The target is bacterial ribosomal RNA small subunit methyltransferase G.

Target sequence: MNRDRLARYLDELRSWARRTNLVGSTEDPALSRHVEDSLAAAPHLPEGARVADLGSGAGFPGIPLAVARPDLQLLLVEIRERRAHFLRHVVRTLDLPCEVGRQRIEDAPDRGFDFALLRAVAPPEASLKLAEPWVEPGGEIWLWAGPRADAPEPKAFIPLDSGGRILRFAR

Starting binder: MLDSLSREERLRRAYRELARKLRRIERRYRGDESRTAYIDKKAELLERLKSKYGITNTELFALYLRFAAAVRRARR

Here is the predicted structure of the unmutated complex.
């Protein structure tokens, strides 16, 4: 069940964060909010889409999406060894159908993705520049942003219950 | 009036409309590559359902999961 697997993910994240300083806040409301904000994208993604979570960090939005949408071809991109190790641990333990790539966002692959997702990686304009090589023409770049983010005009957005938005940009 | 309905009844009606209309969108765009038009149509429907039935993203996601599971079962 998706709720049970997400609870297990958060338990793993809390345990790991206490020992490794993996994330800034491990308070239950903050983590639950991050999960909910991640899942807001789930109904919107096409079936079987190739998705890259750039600078995945603790796994937001990628891990919640992998739990909710096992059909996605999801790659979690994270350069930092401890973070990538944690992500691989979660993927194995929860038997998630996604991959972890320990690499720099600047090193985009030859074959692009349908979507690139970014949360708290860089300021919005810089995030778009980093993400552009990752996405095939006709694909989209999605940025999780606060309610007053200083960003280029998106083509559309998905409102978050937290008050923020997922900003959608065409490639 | 939807305001007079229980939360349970609002969710039940939201699911029926979601399932019906999302099936139509999937049929219309079958064979089409994952395109902006498909994503835009889904987004329009999902936002309308949230507004019409007064439901949150979390509730909408639960309804979507139920729909997706039903589709997978029917494919077997």
């Amino acid at each position: 069940m998706n709720r049970d697997r997400l609870a297990r993910y958060l338990d793993e994240l809390r345990s790991w964060a206490r020992r490794t300083n993996l994330v800034g806040s491990t308070e239950d409301p903050a983590l639950s909010r991050h999960v909910e904000d991640s899942l807001a994208a789930a109904p919107h993604l096409p079936e079987g889409a190739r998705v890259a979570d750039l600078g995945s960090g603790a796994g937001f939005p990628g891990i919640p999406l992998a739990v909710a949408r096992p059909d996605l071809q999801l790659l979690l991109v994270e350069i930092r060894e401890r973070r990538a190790h944690f992500l691989r641990h979660v993927v194995r333990t929860l038997d998630l159908p996604c991959e972890v790539g320990r690499q720099r966002i600047e090193d985009a692959p030859d074959r692009g993705f349908d979507f690139a997702l970014l949360r708290a990686v860089a300021p919005p304009e810089a995030s778009l520049k980093l993400a552009e090589p990752w996405v095939e023409p006709g694909g989209e770049i999605w940025l999780w942003a606060g309610p007053r983010a200083d960003a280029p005009e998106p083509k559309a957005f998905i409102p978050l219950d937290s008050g923020g938005r997922i900003l959608r940009f065409a490639r | 009036m939807l305001d007079s309905l229980s939360r349970e009844e609002r969710l039940r009606r939201a699911y029926r409309e979601l399932a019906r209309k999302l099936r139509r969108i999937e049929r219309r765009y079958r064979g089409d590559e994952s395109r902006t038009a498909y994503i835009d149509k889904k987004a329009e429907l999902l936002e309308r359902l949230k507004s019409k039935y007064g439901i949150t993203n979390t509730e909408l996601f639960a309804l979507y999961l139920r729909f997706a599971a039903a589709v997978r079962r029917a494919r077997r």

All structures and mutation effects described here come from computational prediction rather than measurement.

Mutating aspartate 32 to lysine, in a binder loop, gives a variant predicted to bind better than the start. Neither side chain holds a steady contact with the target, so the contacts do not explain the gain. This variant becomes the incumbent, the design on which further mutations are made.

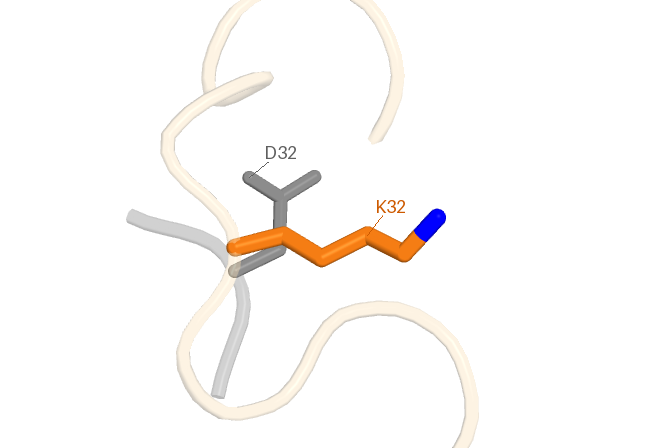
Aspartate 32 to lysine, with the old side chain gray and the new one orange; target residues, blue in other close-ups, are too distant to appear. Throughout, dashed lines are the polar contacts of just the one model drawn; some don't hold up in repeat predictions, and the text doesn't count them.

Threonine 58 to isoleucine, in binder helix 3, is also predicted to bind better and is kept. Threonine only grazes target Glu36 and Asp161, whereas isoleucine packs against target Glu36 and Leu39, probably burying more nonpolar surface. Nearby, binder Phe61 trades target Leu39 for Arg69, while target Asp161 gains a salt bridge with binder Lys50 and loses a hydrogen bond from binder Asn57.

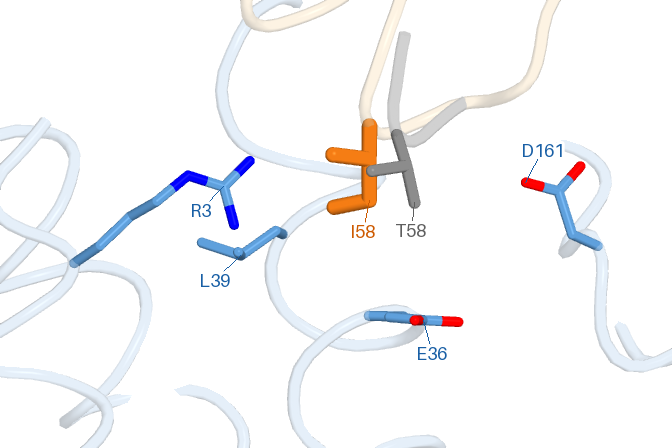
Threonine 58 to isoleucine, with target Arg3, Glu36, Leu39 and Asp161.

With asparagine 57 to serine, one position earlier, predicted binding is far worse. Asparagine rests on target Ala40 and Asp161 and hydrogen bonds to the backbone of target Pro159. Serine makes only hydrogen bonds to Asp161, which suggests that it is too short to fill the site. Asn57 stays.

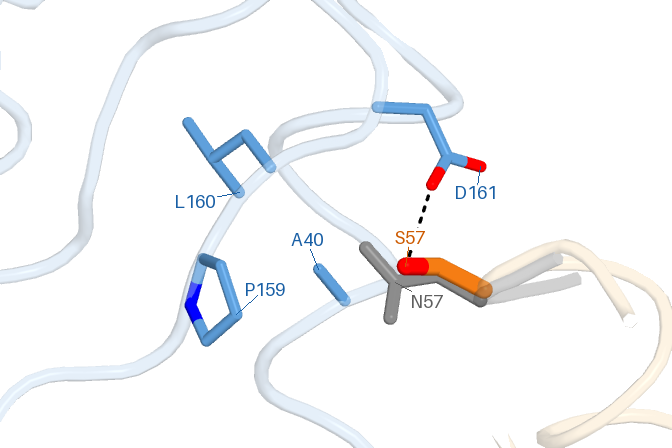
Asparagine 57 to serine, with target Ala40, Pro159, Leu160 and Asp161.

Changing tyrosine 64 to glutamate, further along helix 3, is predicted to make binding much worse, so the incumbent stands. Both side chains touch target Pro43, but binder Tyr38, Lys42 and Leu65 lose their packing on target Pro46, His44 and Met1, respectively. An aromatic ring generally suits proline better than a carboxylate does, and removing it may unsettle both contacting helices.

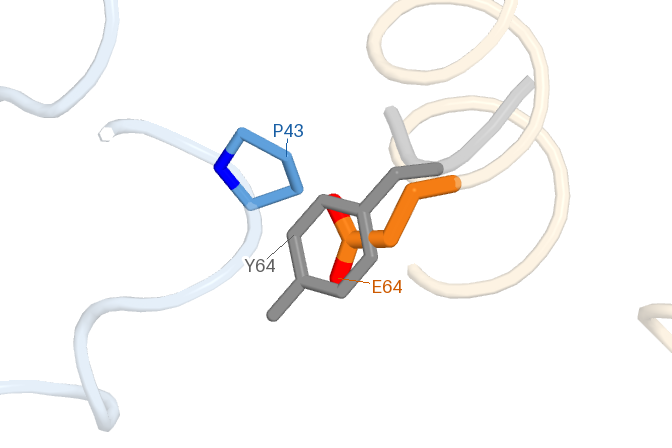
Tyrosine 64 to glutamate, beside target Pro43.

The variant carrying phenylalanine 61 to asparagine, also in helix 3, is predicted to bind far worse and is dropped. Phenylalanine lies against target Met1, Ala42, Pro43, Ala68 and Arg69, while asparagine merely brushes Leu39, Ala42 and Pro43. Binder Lys50, Ile58 and Leu65 lose contacts too. A small polar amide seems a poor match for this largely nonpolar patch.

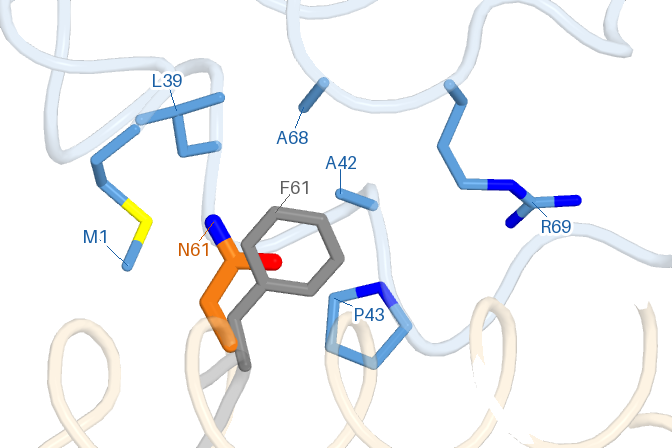
Phenylalanine 61 to asparagine, among target Met1, Leu39, Ala42, Pro43, Ala68 and Arg69.

In binder helix 2, aspartate 40 to tryptophan makes predicted binding much worse. Aspartate forms salt bridges with target Lys155 and Arg168, despite the like charge of target Glu140 nearby. The variant cannot be placed reliably, so a bulky, uncharged ring fitting poorly at this charged site is only a plausible explanation. Asp40 is retained.

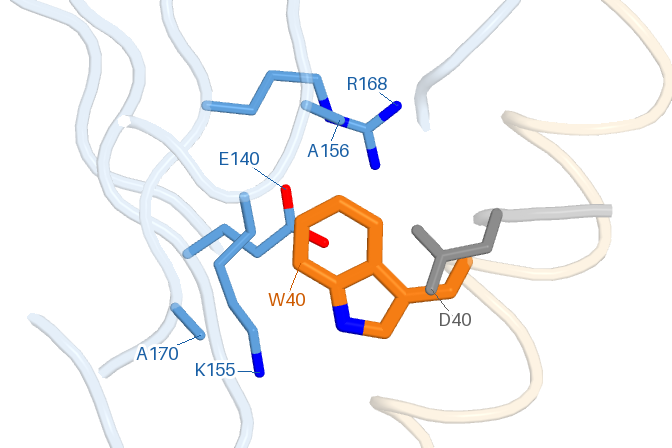
Aspartate 40 to tryptophan, near target Glu140, Lys155 and Arg168.

A turn further on, alanine 43 to valine is predicted to bind worse and is set aside. Alanine lightly touches target His44 and Arg168, and valine packs against His44. However, binder Lys50 loses its bridge to target Asp161, and binder Phe61 leaves target Arg69. The branched, nonpolar side chain may gain its local contact by shifting the rest of the binder.

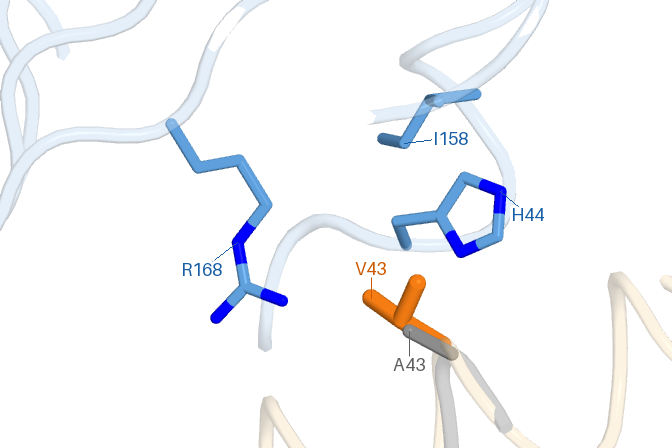
Alanine 43 to valine, with target His44, Ile158 and Arg168.

Aspartate 40 to serine and lysine 42 to arginine, made together in helix 2, are predicted to bind far worse, and neither is kept. In the incumbent, Asp40 has its salt bridges, while Lys42 packs on target His44 and hydrogen bonds to the backbone of target Pro43. The variant has no dependable modelled position, and the loss cannot be assigned to either mutation.

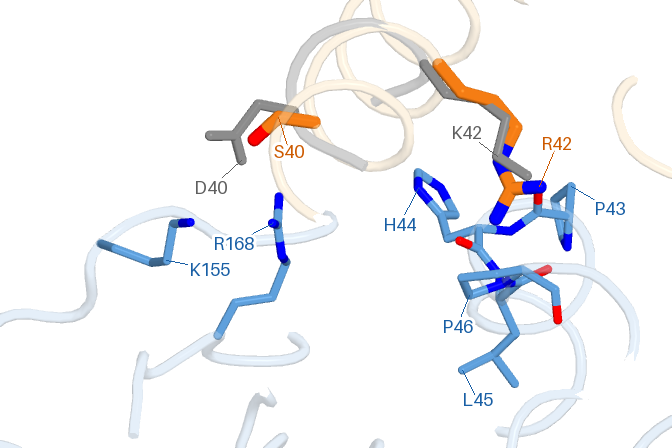
Aspartate 40 to serine and lysine 42 to arginine, laid onto the incumbent's pose, with target Pro43, His44, Lys155 and Arg168.

Predicted binding is also much worse for lysine 50 to leucine, later in helix 2, so Lys50 remains. Leucine cannot reproduce the salt bridge to target Asp161, and a nonpolar group may be unwelcome beside that carboxylate. This reading is tentative because the variant's placement is uncertain.

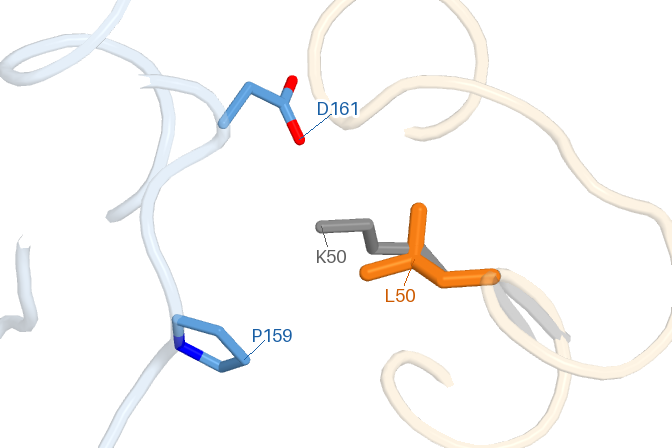
Lysine 50 to leucine, laid onto the incumbent's pose, with target Pro159 and Asp161.

Threonine 56 to lysine, in the loop before binder helix 3, is predicted to bind far worse and is discarded. Threonine skims target Asp161, and lysine packs against it without forming a salt bridge. Binder Phe61 also shifts from target Arg69 back to Leu39. These modest changes do not account for so large a loss.

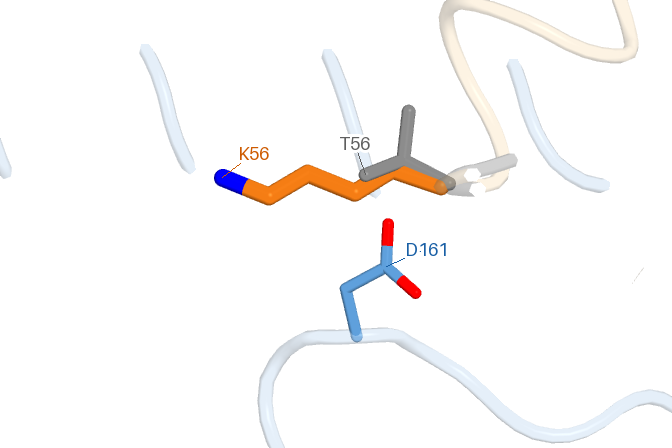
Threonine 56 to lysine, beside target Asp161.

A variant combining leucine 46 to tyrosine in helix 2 with alanine 62 to glutamate in helix 3 is predicted to bind better and becomes the incumbent. Tyrosine preserves leucine's packing on target Pro43 and His44 and adds a hydrogen bond to the Pro43 backbone. Where alanine had no stable contact, glutamate packs on target Met1 and forms a salt bridge with target Arg3. Either mutation, or both, could supply the gain. Binder Ile39 also reaches target Arg168, while the salt bridge from binder Lys50 disappears and so seems dispensable here.

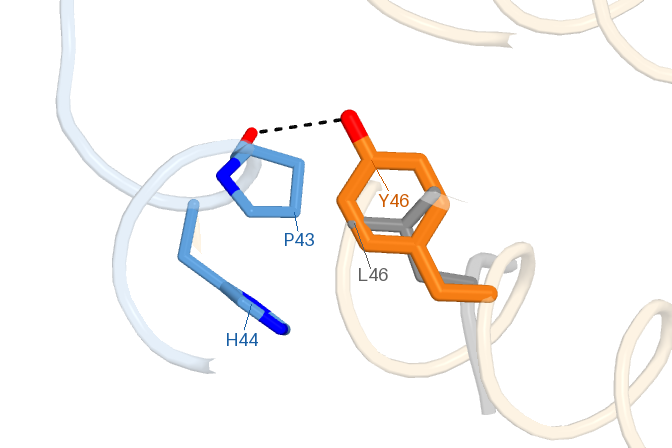
Leucine 46 to tyrosine, with target Pro43 and His44.

Back in helix 3, phenylalanine 61 to leucine gives better predicted binding and is carried forward. Leucine keeps target Met1 and Ala42, gains Leu39, and gives up Pro43, Ala68 and Arg69. Binder Arg35 adds a hydrogen bond to the backbone of target Gly138. Since leucine and asparagine are similar in size, their opposite outcomes suggest that this site needs nonpolar character but can do without a ring.

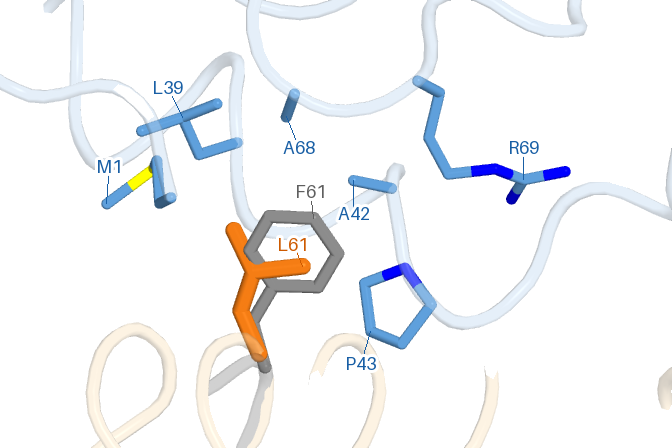
Phenylalanine 61 to leucine, among target Met1, Leu39, Ala42, Pro43, Ala68 and Arg69.

Shortening isoleucine 39 to valine in helix 2 leaves predicted binding about the same, and the incumbent stays. Valine loses target Pro46 but still packs on target Phe115, Trp142 and Arg168, which apparently suffices. The hydrogen bond from binder Arg35 to target Gly138 is lost without evident cost.

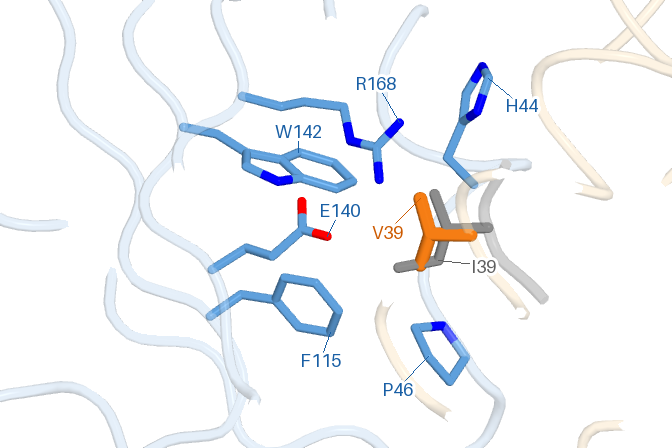
Isoleucine 39 to valine, with target Pro46, Phe115, Trp142 and Arg168.

Asparagine 57 to aspartate, in helix 3, is predicted to bind about as well as the incumbent and is not adopted. Aspartate loses the hydrogen bond to target Pro159 but still packs on target Ala40 and Asp161, hydrogen bonding to the latter despite their like charges. Binder Lys50 regains its bridge to Asp161, perhaps compensating. Set beside the serine variant, this suggests that size and shape matter more here than the Pro159 bond.

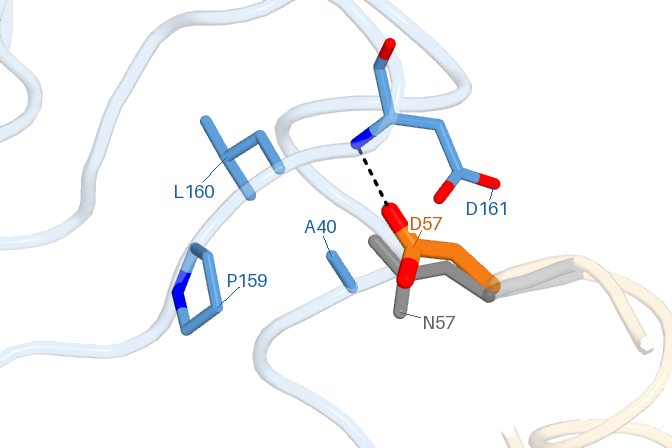
Asparagine 57 to aspartate, with target Ala40, Pro159, Leu160 and Asp161.

Predicted binding hardly changes with alanine 68 to arginine in binder helix 3, so alanine is retained. It has no lasting target contact, whereas arginine forms a salt bridge with target Glu47. The new charge also lies near target Arg69, and repulsion may cancel the attraction.

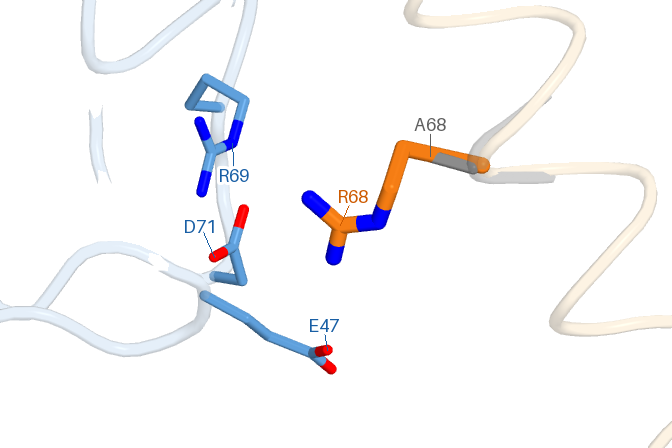
Alanine 68 to arginine, with target Glu47, Arg69 and Asp71.

Pairing aspartate 40 to serine with alanine 43 to threonine in helix 2 leaves predicted binding essentially unchanged, and neither is adopted. Serine replaces the salt bridges with a hydrogen bond to target Arg168. Threonine packs on target His44, which alanine only grazed, and unlike valine also hydrogen bonds to it. Binder Thr36 and Lys42 gain hydrogen bonds as well, though binder Arg35 loses one. The new polar contacts may offset the lost bridges, but neither mutation is tested alone.

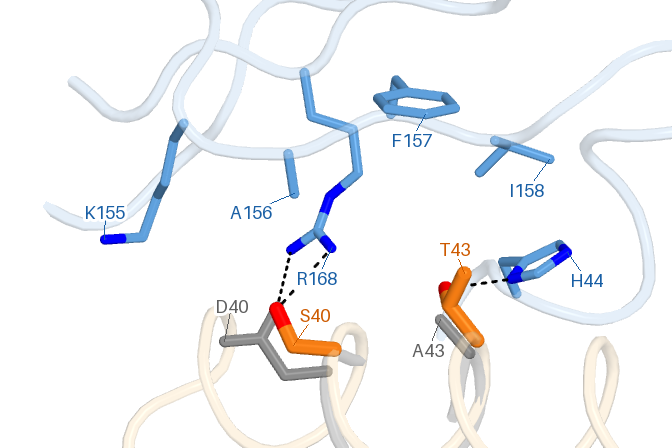
Aspartate 40 to serine and alanine 43 to threonine, with target His44, Lys155 and Arg168.

Threonine 36 to serine, early in helix 2, is predicted to bind about equally well, leaving the incumbent in place. Threonine makes glancing contact with target Glu140, Lys155 and Arg168, while serine hydrogen bonds to Glu140. That bond may do little more than replace one to water.

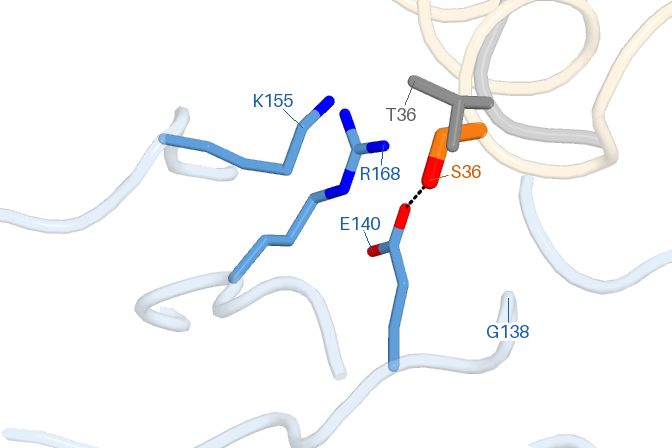
Threonine 36 to serine, with target Gly138, Glu140, Lys155 and Arg168.

The best design overall carries aspartate 32 to lysine, leucine 46 to tyrosine, threonine 58 to isoleucine, phenylalanine 61 to leucine and alanine 62 to glutamate. It is predicted to bind far better than the start, with a confidently modelled interface.

Final binder: MLDSLSREERLRRAYRELARKLRRIERRYRGKESRTAYIDKKAELYERLKSKYGITNIELLELYLRFAAAVRRARR

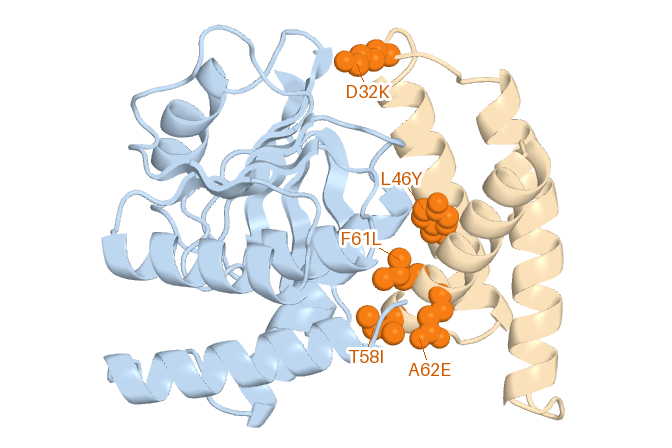
The final complex, with the target pale blue, the binder pale orange and the side chains that differ from the start as orange spheres.

Against this target, the predictions favor nonpolar packing from two binder helices, bordered by polar contacts. On helix 3, they favor aliphatic side chains at 58 and 61 against target Leu39, tyrosine at 64 over target Pro43, and asparagine or similarly shaped aspartate at 57 beside target Asp161. On helix 2, isoleucine or valine at 39 covers target Phe115 and Trp142, and aspartate at 40 meets target Lys155 and Arg168, although serine is tolerated there alongside binder Thr43. Binder Tyr46 and Glu62, reaching target Pro43 and Arg3 respectively, are favored as a pair, and binder Lys32 is favored without a steady contact.

The predictions disfavor polar replacements such as asparagine at binder position 61 or glutamate at 64, along with tryptophan at 40, serine at 40 paired with arginine at 42, valine at 43, leucine at 50, lysine at 56 and serine at 57. An extra hydrogen bond or salt bridge does not by itself ensure better predicted binding.